# A nanobody against a SnoaL-like domain, edit by edit

The starting design was a nanobody that sat with all three CDRs against a SnoaL-like domain-containing protein from Chloroflexota. Every structure and outcome here came from a prediction model, so they are plausible estimates rather than measurements.

Target: MRPSLAWALILLLLPAGCAGRPDDRAAILDLLRQEAQGVVAQDLGALMVLWAEDAVVTDAAHTPDDPSDDLVWRGRDAIRDRYVHLVFPGGAKEAGPLDVRIEVRGDRATAWSTTHIGEEIAPGGDRWTFVRRGGRWLLESLTYNLEPPP

Starting nanobody: QVQLQQSGGGLVQAGGSLRLSCAASGRTPYVPVMGWFRQAPGKEREFVGGIRIRSGITTYADSVRGRFTISRDDAKATVYLQMNSLKPEDTAVYYCATKLGPGYSLALEKMTIWGQGTQVTVSS

Structure prediction before any mutation:
């Protein structure tokens, strides 16, 4: 008894359309690298093309169980203002999340990482989300300062 | 630019109390932390304590824990260091400091904006 070619074609279509692929992980890691490089270079143009139009950045203020004290920047304009008024004045000479763990599900992904901005290293500090739109992965959200105080 | 103006300090006898103030002014939308540091003559500047501005969570060096308290008056954009049970070893110039950027580190090398310093002298 031999499986038909139609069955093989159906199976190939399902994995390719619904599951993450090895190049998805590499593209997401490259997104995070570009964000880090843009922060160090203070290259606003390079940074803003990485974010989805409806993206959100949240500062959890080290109180992950209490969202009432969070700071939230919604949309590209607010995120641009955050880079200009908060991030760039910090003057980080090196950046880039460490120990990145990525889970991909279709056209969405989540990453967890150790915060790394200059000499600041904070395990468990970052949660990123990503969306693929028009064949490109974009930053959808960042929540940072997630680790509780000691 | 954020600027920090300190006030308070002076001469006090051992066992006494003082309150230092650090008022922030400027155009930045917020600073994430405020730290207190001190430097005794001939010694390196050291961390005393700090506060995370939004949450109010405080951290203290072991040498001052239980004796010093940090608080904030949101209406005045001012952070206070209440120093109780003062010892001659607390004699130093006290500095408030903050940083720009998104992190909450209170590490001395992260501080980029410093107050002018306030002398505290504790006599025996």
């Amino acid at each position: 008894m031999r499986p038909s070619l139609a069955w093989a074609l159906i199976l190939l279509l399902l994995p390719a359309g619904c599951a993450g692929r090895p190049d998805d992980r590499a593209a997401i890691l490259d997104l995070l690298r570009q964000e880090a490089q843009g922060v160090v270079a203070q290259d606003l143009g390079a940074l803003m093309v990485l974010w989805a139009e409806d993206a959100v950045v949240t500062d959890a203020a080290h109180t992950p169980d209490d969202p009432s004290d969070d700071l939230v920047w919604r949309g590209r304009d607010a995120i641009r203002d955050r880079y200009v008024h908060l991030v760039f004045p910090g003057g980080a000479k090196e950046a880039g999340p460490l120990d990145v763990r990525i889970e991909v599900r279709g056209d969405r992904a989540t990453a967890w990482s150790t915060t790394h901005i200059g000499e600041e290293i904070a395990p468990g500090g970052d949660r990123w989300t990503f969306v693929r739109r028009g064949g490109r992965w974009l930053l959808e959200s960042l929540t940072y300062n997630l680790e509780p105080p000691p | 630019q954020v600027q920090l103006q300190q006030s308070g300090g002076g001469l006090v006898q051992a066992g006494g109390s003082l309150r230092l103030s650090c008022a922030a002014s400027g155009r930045t939308p917020y600073v994430p932390v405020m730290g207190w540091f001190r430097q005794a003559p001939g010694k390196e500047r050291e961390f005393v304590g700090g506060i995370r501005i939004r949450s109010g969570i405080t951290t203290y060096a072991d040498s001052v824990r239980g004796r010093f308290t940090i608080s904030r008056d949101d209406a005045k954009a001012t952070v206070y260091l209440q120093m109780n049970s003062l010892k001659p070893e607390d004699t130093a110039v006290y500095y408030c400091a903050t940083k720009l950027g998104p992190g909450y580190s209170l590490a001395l090398e992260k501080m980029t904006i410093w107050g002018q310093g306030t002398q505290v002298t504790v006599s025996s």

Numbering is sequential along each chain and follows no antibody scheme. In CDR1, Y30 lay against a hydrophobic patch formed by target L71, W73 and L86. In CDR2, R52 hydrogen-bonded to target H62, R54 leaned on target L71, and I57 met target P149.

CDR3 supplied the rest. L100 touched target P89, G101 made a backbone hydrogen bond with target L86, and P102 rested on target I117 and Y144. Y104 lay across target D59, A61, H62 and N145, while E109 and K110 sat near target E119.

## The CDR1 and CDR2 contacts

The first variant, Y30T, removed the ring that lay on target L71, W73 and L86. Predicted affinity hardly moved, and the starting design remained the baseline. Threonine made no steady contact, but binder R54 gained a salt bridge to target D59. In CDR3, Y104 lost a backbone hydrogen bond to target E120, and E109 no longer sat near the like-charged target E119. These gains and losses may have cancelled.

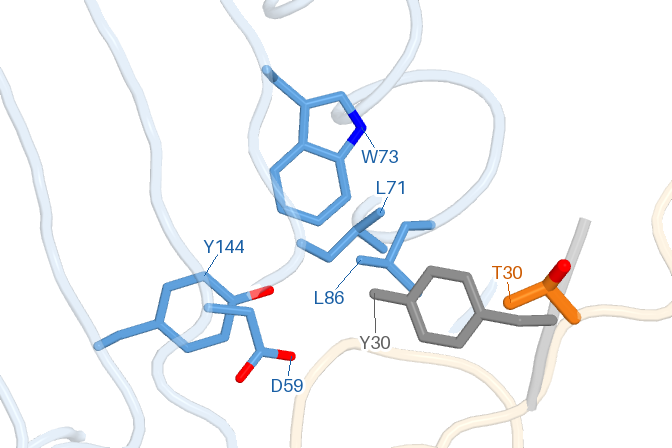
Y30T near target L71, W73 and L86, with the old side chain in gray, the new one in orange and target residues in blue. These views use one predicted model apiece and draw its polar contacts as dashes; only those that persist from model to model count as bonds in the text.

I57T put a smaller, more polar side chain where isoleucine met target P149. The modelled interaction was about as strong as before, and the edit was not kept. Threonine still reached the proline, suggesting that this contact did not need the full isoleucine.

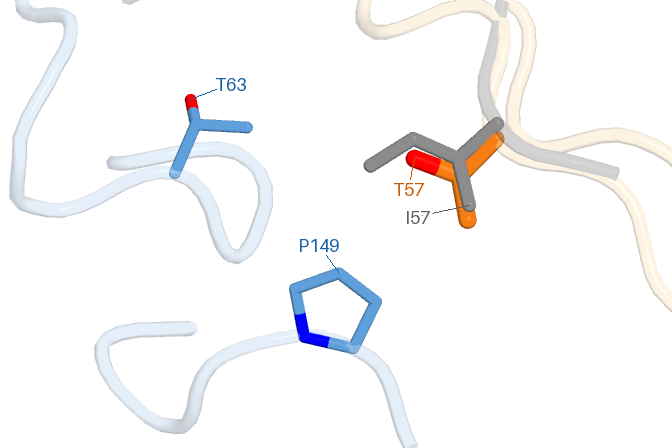
I57T beside target T63 and P149.

S55G removed a side chain that only grazed target A61, T63 and D69. Predicted affinity held level, so serine stayed. Glycine brushed target D69 alone. Binder I57 left target P149 and binder Y104 lost its bond to target E120, while the like-charge contact at target E119 also disappeared. The serine apparently contributed little overall.

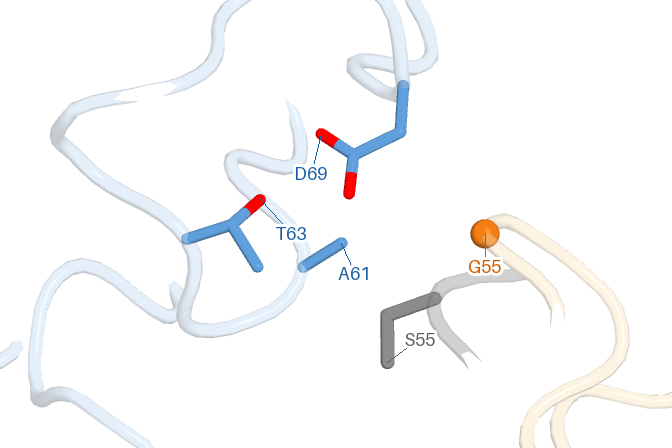
S55G with target A61, T63 and D69.

## The CDR3 loop

G103M added a long, flexible side chain at a position that had only skimmed target E120. Predicted affinity rose, and this variant became the baseline. Methionine lay against target T115, I117 and E120, next to the surface already used by binder P102. It probably helped by covering nonpolar atoms that glycine could not reach, including the carbon stem of the glutamate.

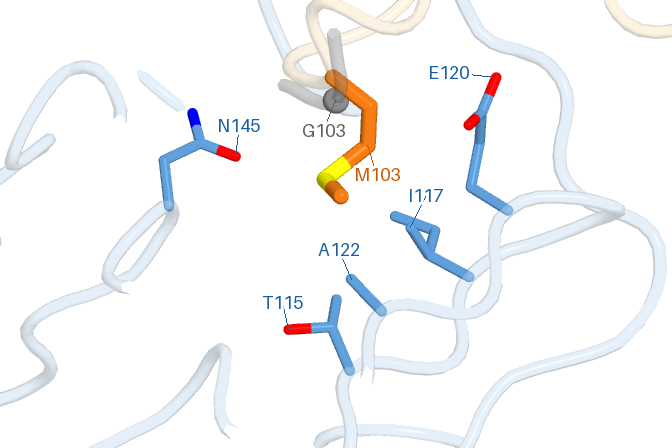
G103M among target T115, I117, E120, A122 and N145.

G101N replaced a nearby glycine, which in the baseline lightly touched target L86 and G90. The modelled interaction became far weaker, and glycine was retained. The nanobody could no longer be placed with confidence, so there were no new contacts to read. With the backbone so close to the target, there may have been no room for a side chain, or the loop may have needed glycine's unusual backbone angles.

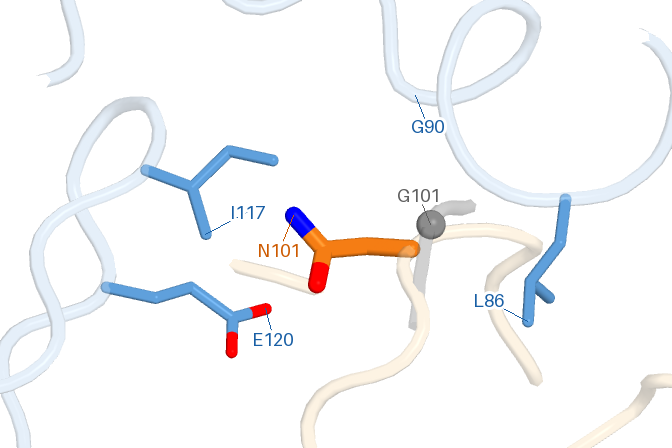
G101N near target L86, G90, I117 and E120.

## Around target L71 and H85

R54Y exchanged the arginine leaning on target L71 for an aromatic ring. This left predicted affinity essentially unchanged, and the baseline stood. Tyrosine rested on the same leucine, which seemed equally well served by a ring or by arginine's aliphatic stem.

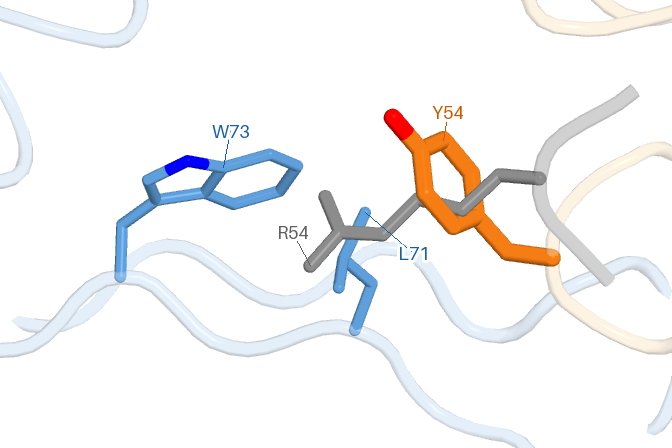
R54Y next to target L71 and W73.

In CDR1, P29L replaced a proline that had no lasting contact with the target. Predicted affinity increased, and the edit was carried forward with G103M. Leucine reached target L71, and its neighbours engaged too: binder R27 settled against target H85, and binder Y30 gained packing and a hydrogen bond with target W73. The benefit may have come both from the added hydrophobic contact and from freeing the loop of proline's constraint.

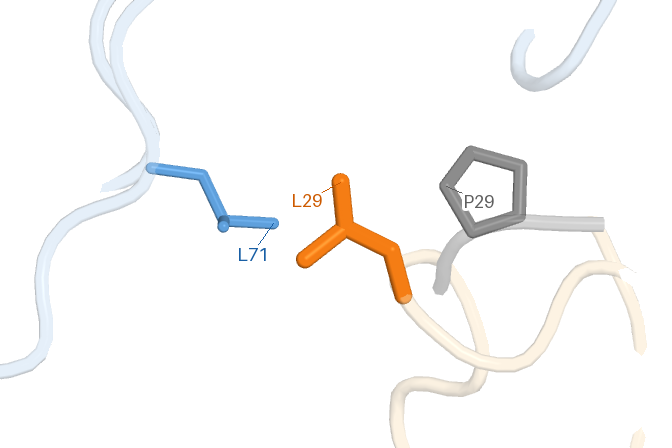
P29L beside target L71, with the old binder superimposed on the new pose.

R27N then shortened and neutralized the side chain lying on target H85. The modelled interaction was neither clearly stronger nor weaker, and arginine stayed. Asparagine made no steady contact, and hydrogen bonds from binder Y30 to target W73 and from binder R54 to the target D69 backbone were lost. New contacts perhaps compensated, as binder S55, P102 and K110 engaged target D69, L86 and the E119 backbone, respectively.

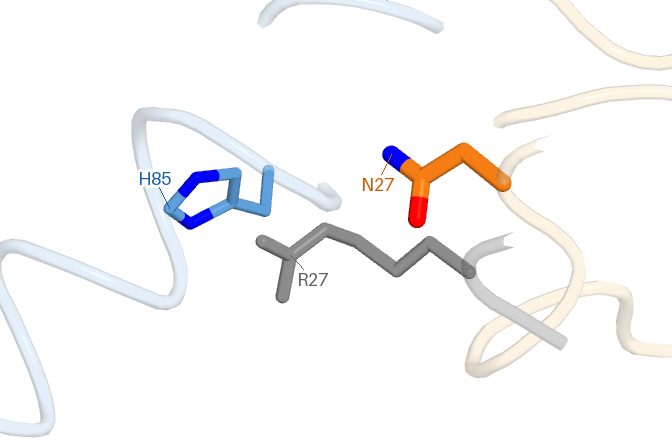
R27N with target H85.

P32L changed the other CDR1 proline, which also lacked a steady partner on the target. The modelled interaction got stronger, and the edit joined the baseline. Leucine itself only brushed target D59, L71 and L86. However, binder P102 now pressed on target L86, and binder K110 switched its salt bridge from target E119 to E120. Such light direct contact suggests that the leucine acted partly by adjusting how the loops sat.

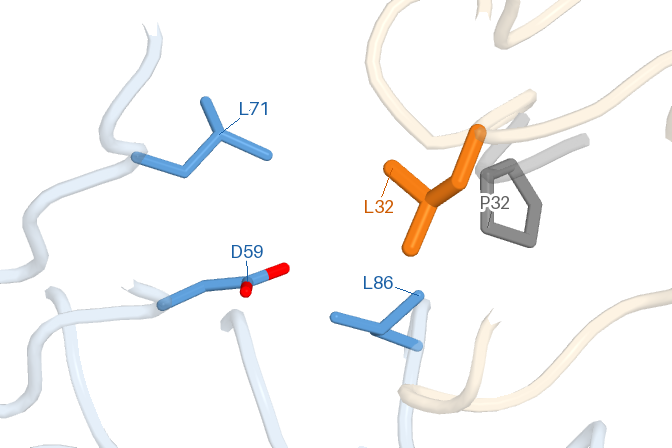
P32L near target D59, L71 and L86.

## CDR3 and CDR1 side by side

A107R introduced a positive charge at a CDR3 position with no stable target contact. Predicted affinity stayed about where it was, and alanine was kept. Arginine found no partner either, although binder K110 regained its salt bridge to target E119. The added charge was presumably too far from the target to matter.

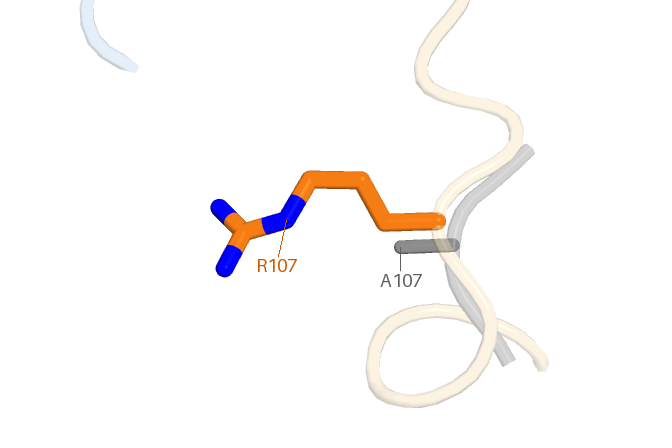
A107R, with no target residue near enough to be drawn.

P102I replaced the proline that sat against target L86, I117 and Y144 and hydrogen-bonded through its backbone to target N145. Predicted affinity fell, so proline remained. Isoleucine kept all of those contacts, and binder L29 and K110 even gained contacts with target L71 and E119, respectively. The contacts therefore did not explain the loss. Proline's ring may have held CDR3 in a shape suited to this surface.

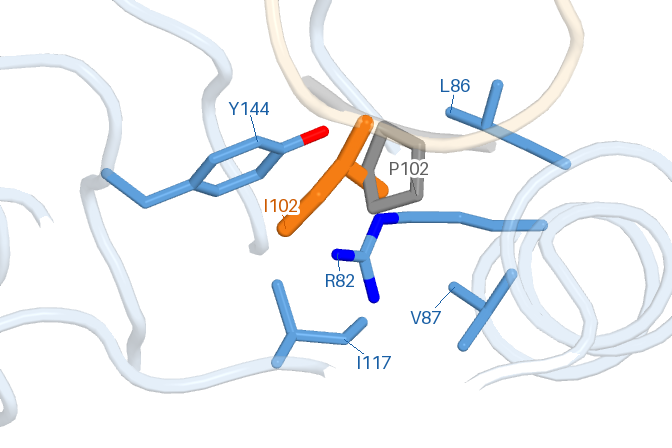
P102I among target R82, L86, V87, I117 and Y144.

L32T put a short, polar, beta-branched residue in place of the leucine that skimmed target D59, L71 and L86. The edit was expected to reduce affinity and was dropped. Threonine retained only a faint touch on target L86, and binder K110 lost its salt bridge to target E120. Leucine's reach and nonpolar bulk seemed to count for more than its light contacts implied.

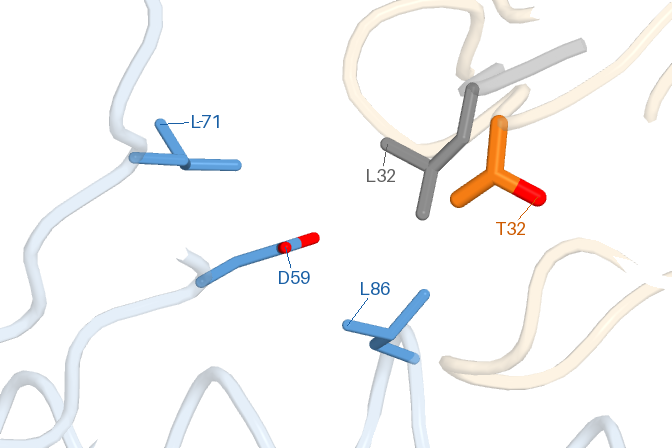
L32T with target D59, L71 and L86.

The next variant combined Y30T with L32I. By then Y30 hydrogen-bonded to target W73 and D81 and lay against target W73, H85 and L86, while L32 grazed target D59, L71 and L86. The modelled interaction got weaker, and neither edit was kept. Threonine touched only target H85, isoleucine had no steady contact, and binder R54 lost its hydrogen bond to the target D69 backbone.

The two effects could not be separated. Y30T had been neutral in the starting design, but the tyrosine had since acquired more partners. Isoleucine, which branches near the backbone as threonine does, may also have been a poor substitute for leucine at position 32.

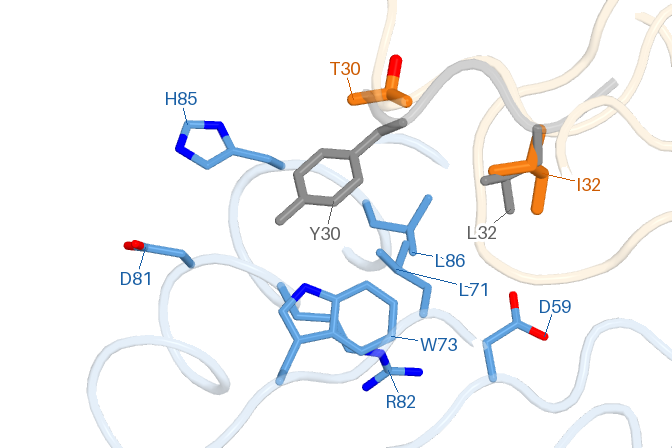
Y30T and L32I near target D59, L71, W73, D81, H85 and L86.

## The target H62 loop

Y104L removed the tyrosine that hydrogen-bonded to target D59 and covered target D59, A61, H62 and N145. There was no appreciable change in predicted affinity, and tyrosine stayed. Leucine gave up the aspartate but held the other partners, while binder I57 and K110 picked up packing with target P149 and E120, respectively. Nonpolar coverage may have mattered more here than the hydrogen bond.

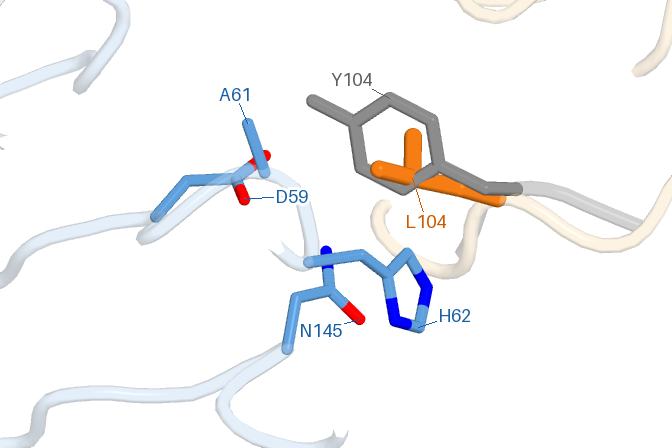
Y104L against target D59, A61, H62 and N145.

R52M and I53T came together in CDR2, where R52 rested on target H62 and I53 had no consistent contact. Predicted affinity rose, and both edits entered the baseline. Methionine spanned target H62 and P149, whereas threonine still had no partner. Binder L29, R54 and I57 gained packing on target L71, D69 and P149, respectively, and binder K110 lost its salt bridge to target E120. An uncharged chain lying against the histidine and proline rings is an appealing explanation, but neither edit was tried alone, and T53 could have influenced the loop.

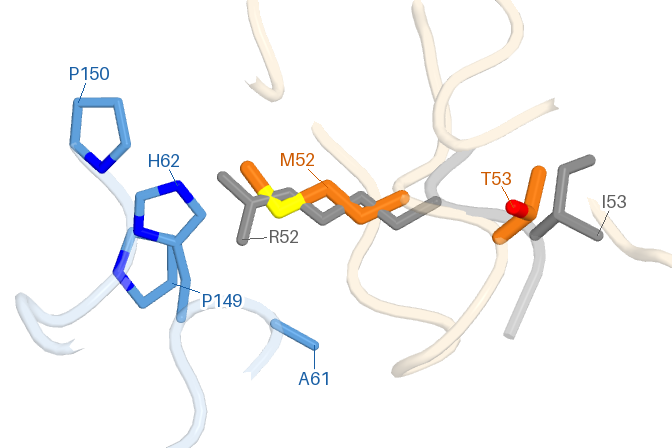
R52M and I53T near target A61, H62, P149 and P150.

## The target L71 and L86 patch

L29F enlarged the residue resting on target L71, and in the same variant G101E replaced the glycine whose backbone bonded to that of target L86. Predicted affinity decreased sharply, and the baseline was unchanged. No reliable pose emerged from which to read contacts. The resemblance to G101N made the loss of glycine the likelier cause, although a contribution from phenylalanine could not be excluded.

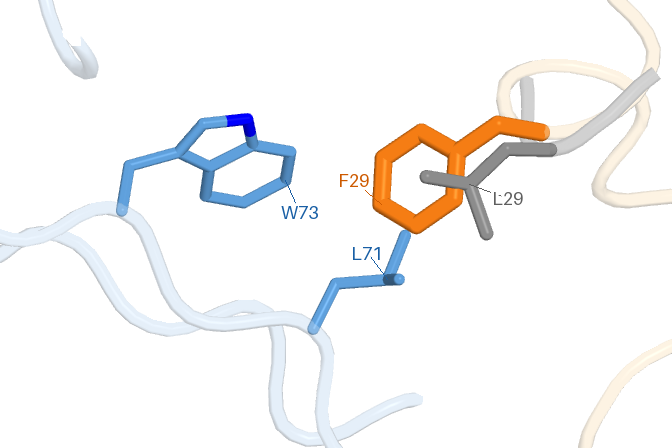
L29F near target L71 and W73, with the variant superimposed on the earlier design's pose.

## The whole interface

The best design carried P29L, P32L, R52M, I53T and G103M. Its predicted affinity was far higher than that of the starting design, and its interface was modelled with confidence.

Final nanobody: QVQLQQSGGGLVQAGGSLRLSCAASGRTLYVLVMGWFRQAPGKEREFVGGIMTRSGITTYADSVRGRFTISRDDAKATVYLQMNSLKPEDTAVYYCATKLGPMYSLALEKMTIWGQGTQVTVSS

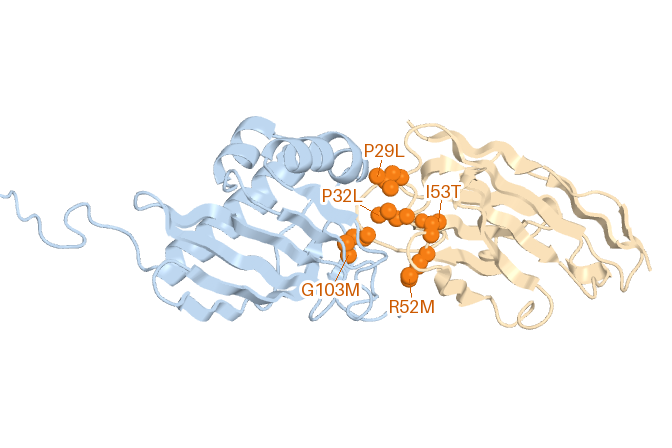
The final complex, with the target in pale blue, the binder in pale orange and side chains that differ from the start as orange spheres.

For this target, the predictions favored added nonpolar contact around a preserved CDR3 backbone. That meant glycine at binder position 101, bonded to the target L86 backbone, proline at 102 against target L86, I117 and Y144, and methionine at 103 across target T115, I117 and E120. Position 104 accepted tyrosine or leucine. On either side, binder L100 met target P89, and binder K110 formed a salt bridge with target E119.

In CDR1, they favored leucine over proline at 29 and 32, beside the target L71 and L86 patch, with Y30 bonding to target W73 and D81 and R27 to target H85. In CDR2, the preferred combination was M52, against target H62 and P149, together with T53. The single edits tried at binder positions 27, 54, 55, 57 and 107 made little difference.

The predictions argued against replacing binder P102 with isoleucine, against threonine at 32, and against isoleucine at 32 combined with loss of the Y30 ring. Above all, they favored leaving G101 alone, since both variants that gave it a side chain fell steeply in predicted affinity.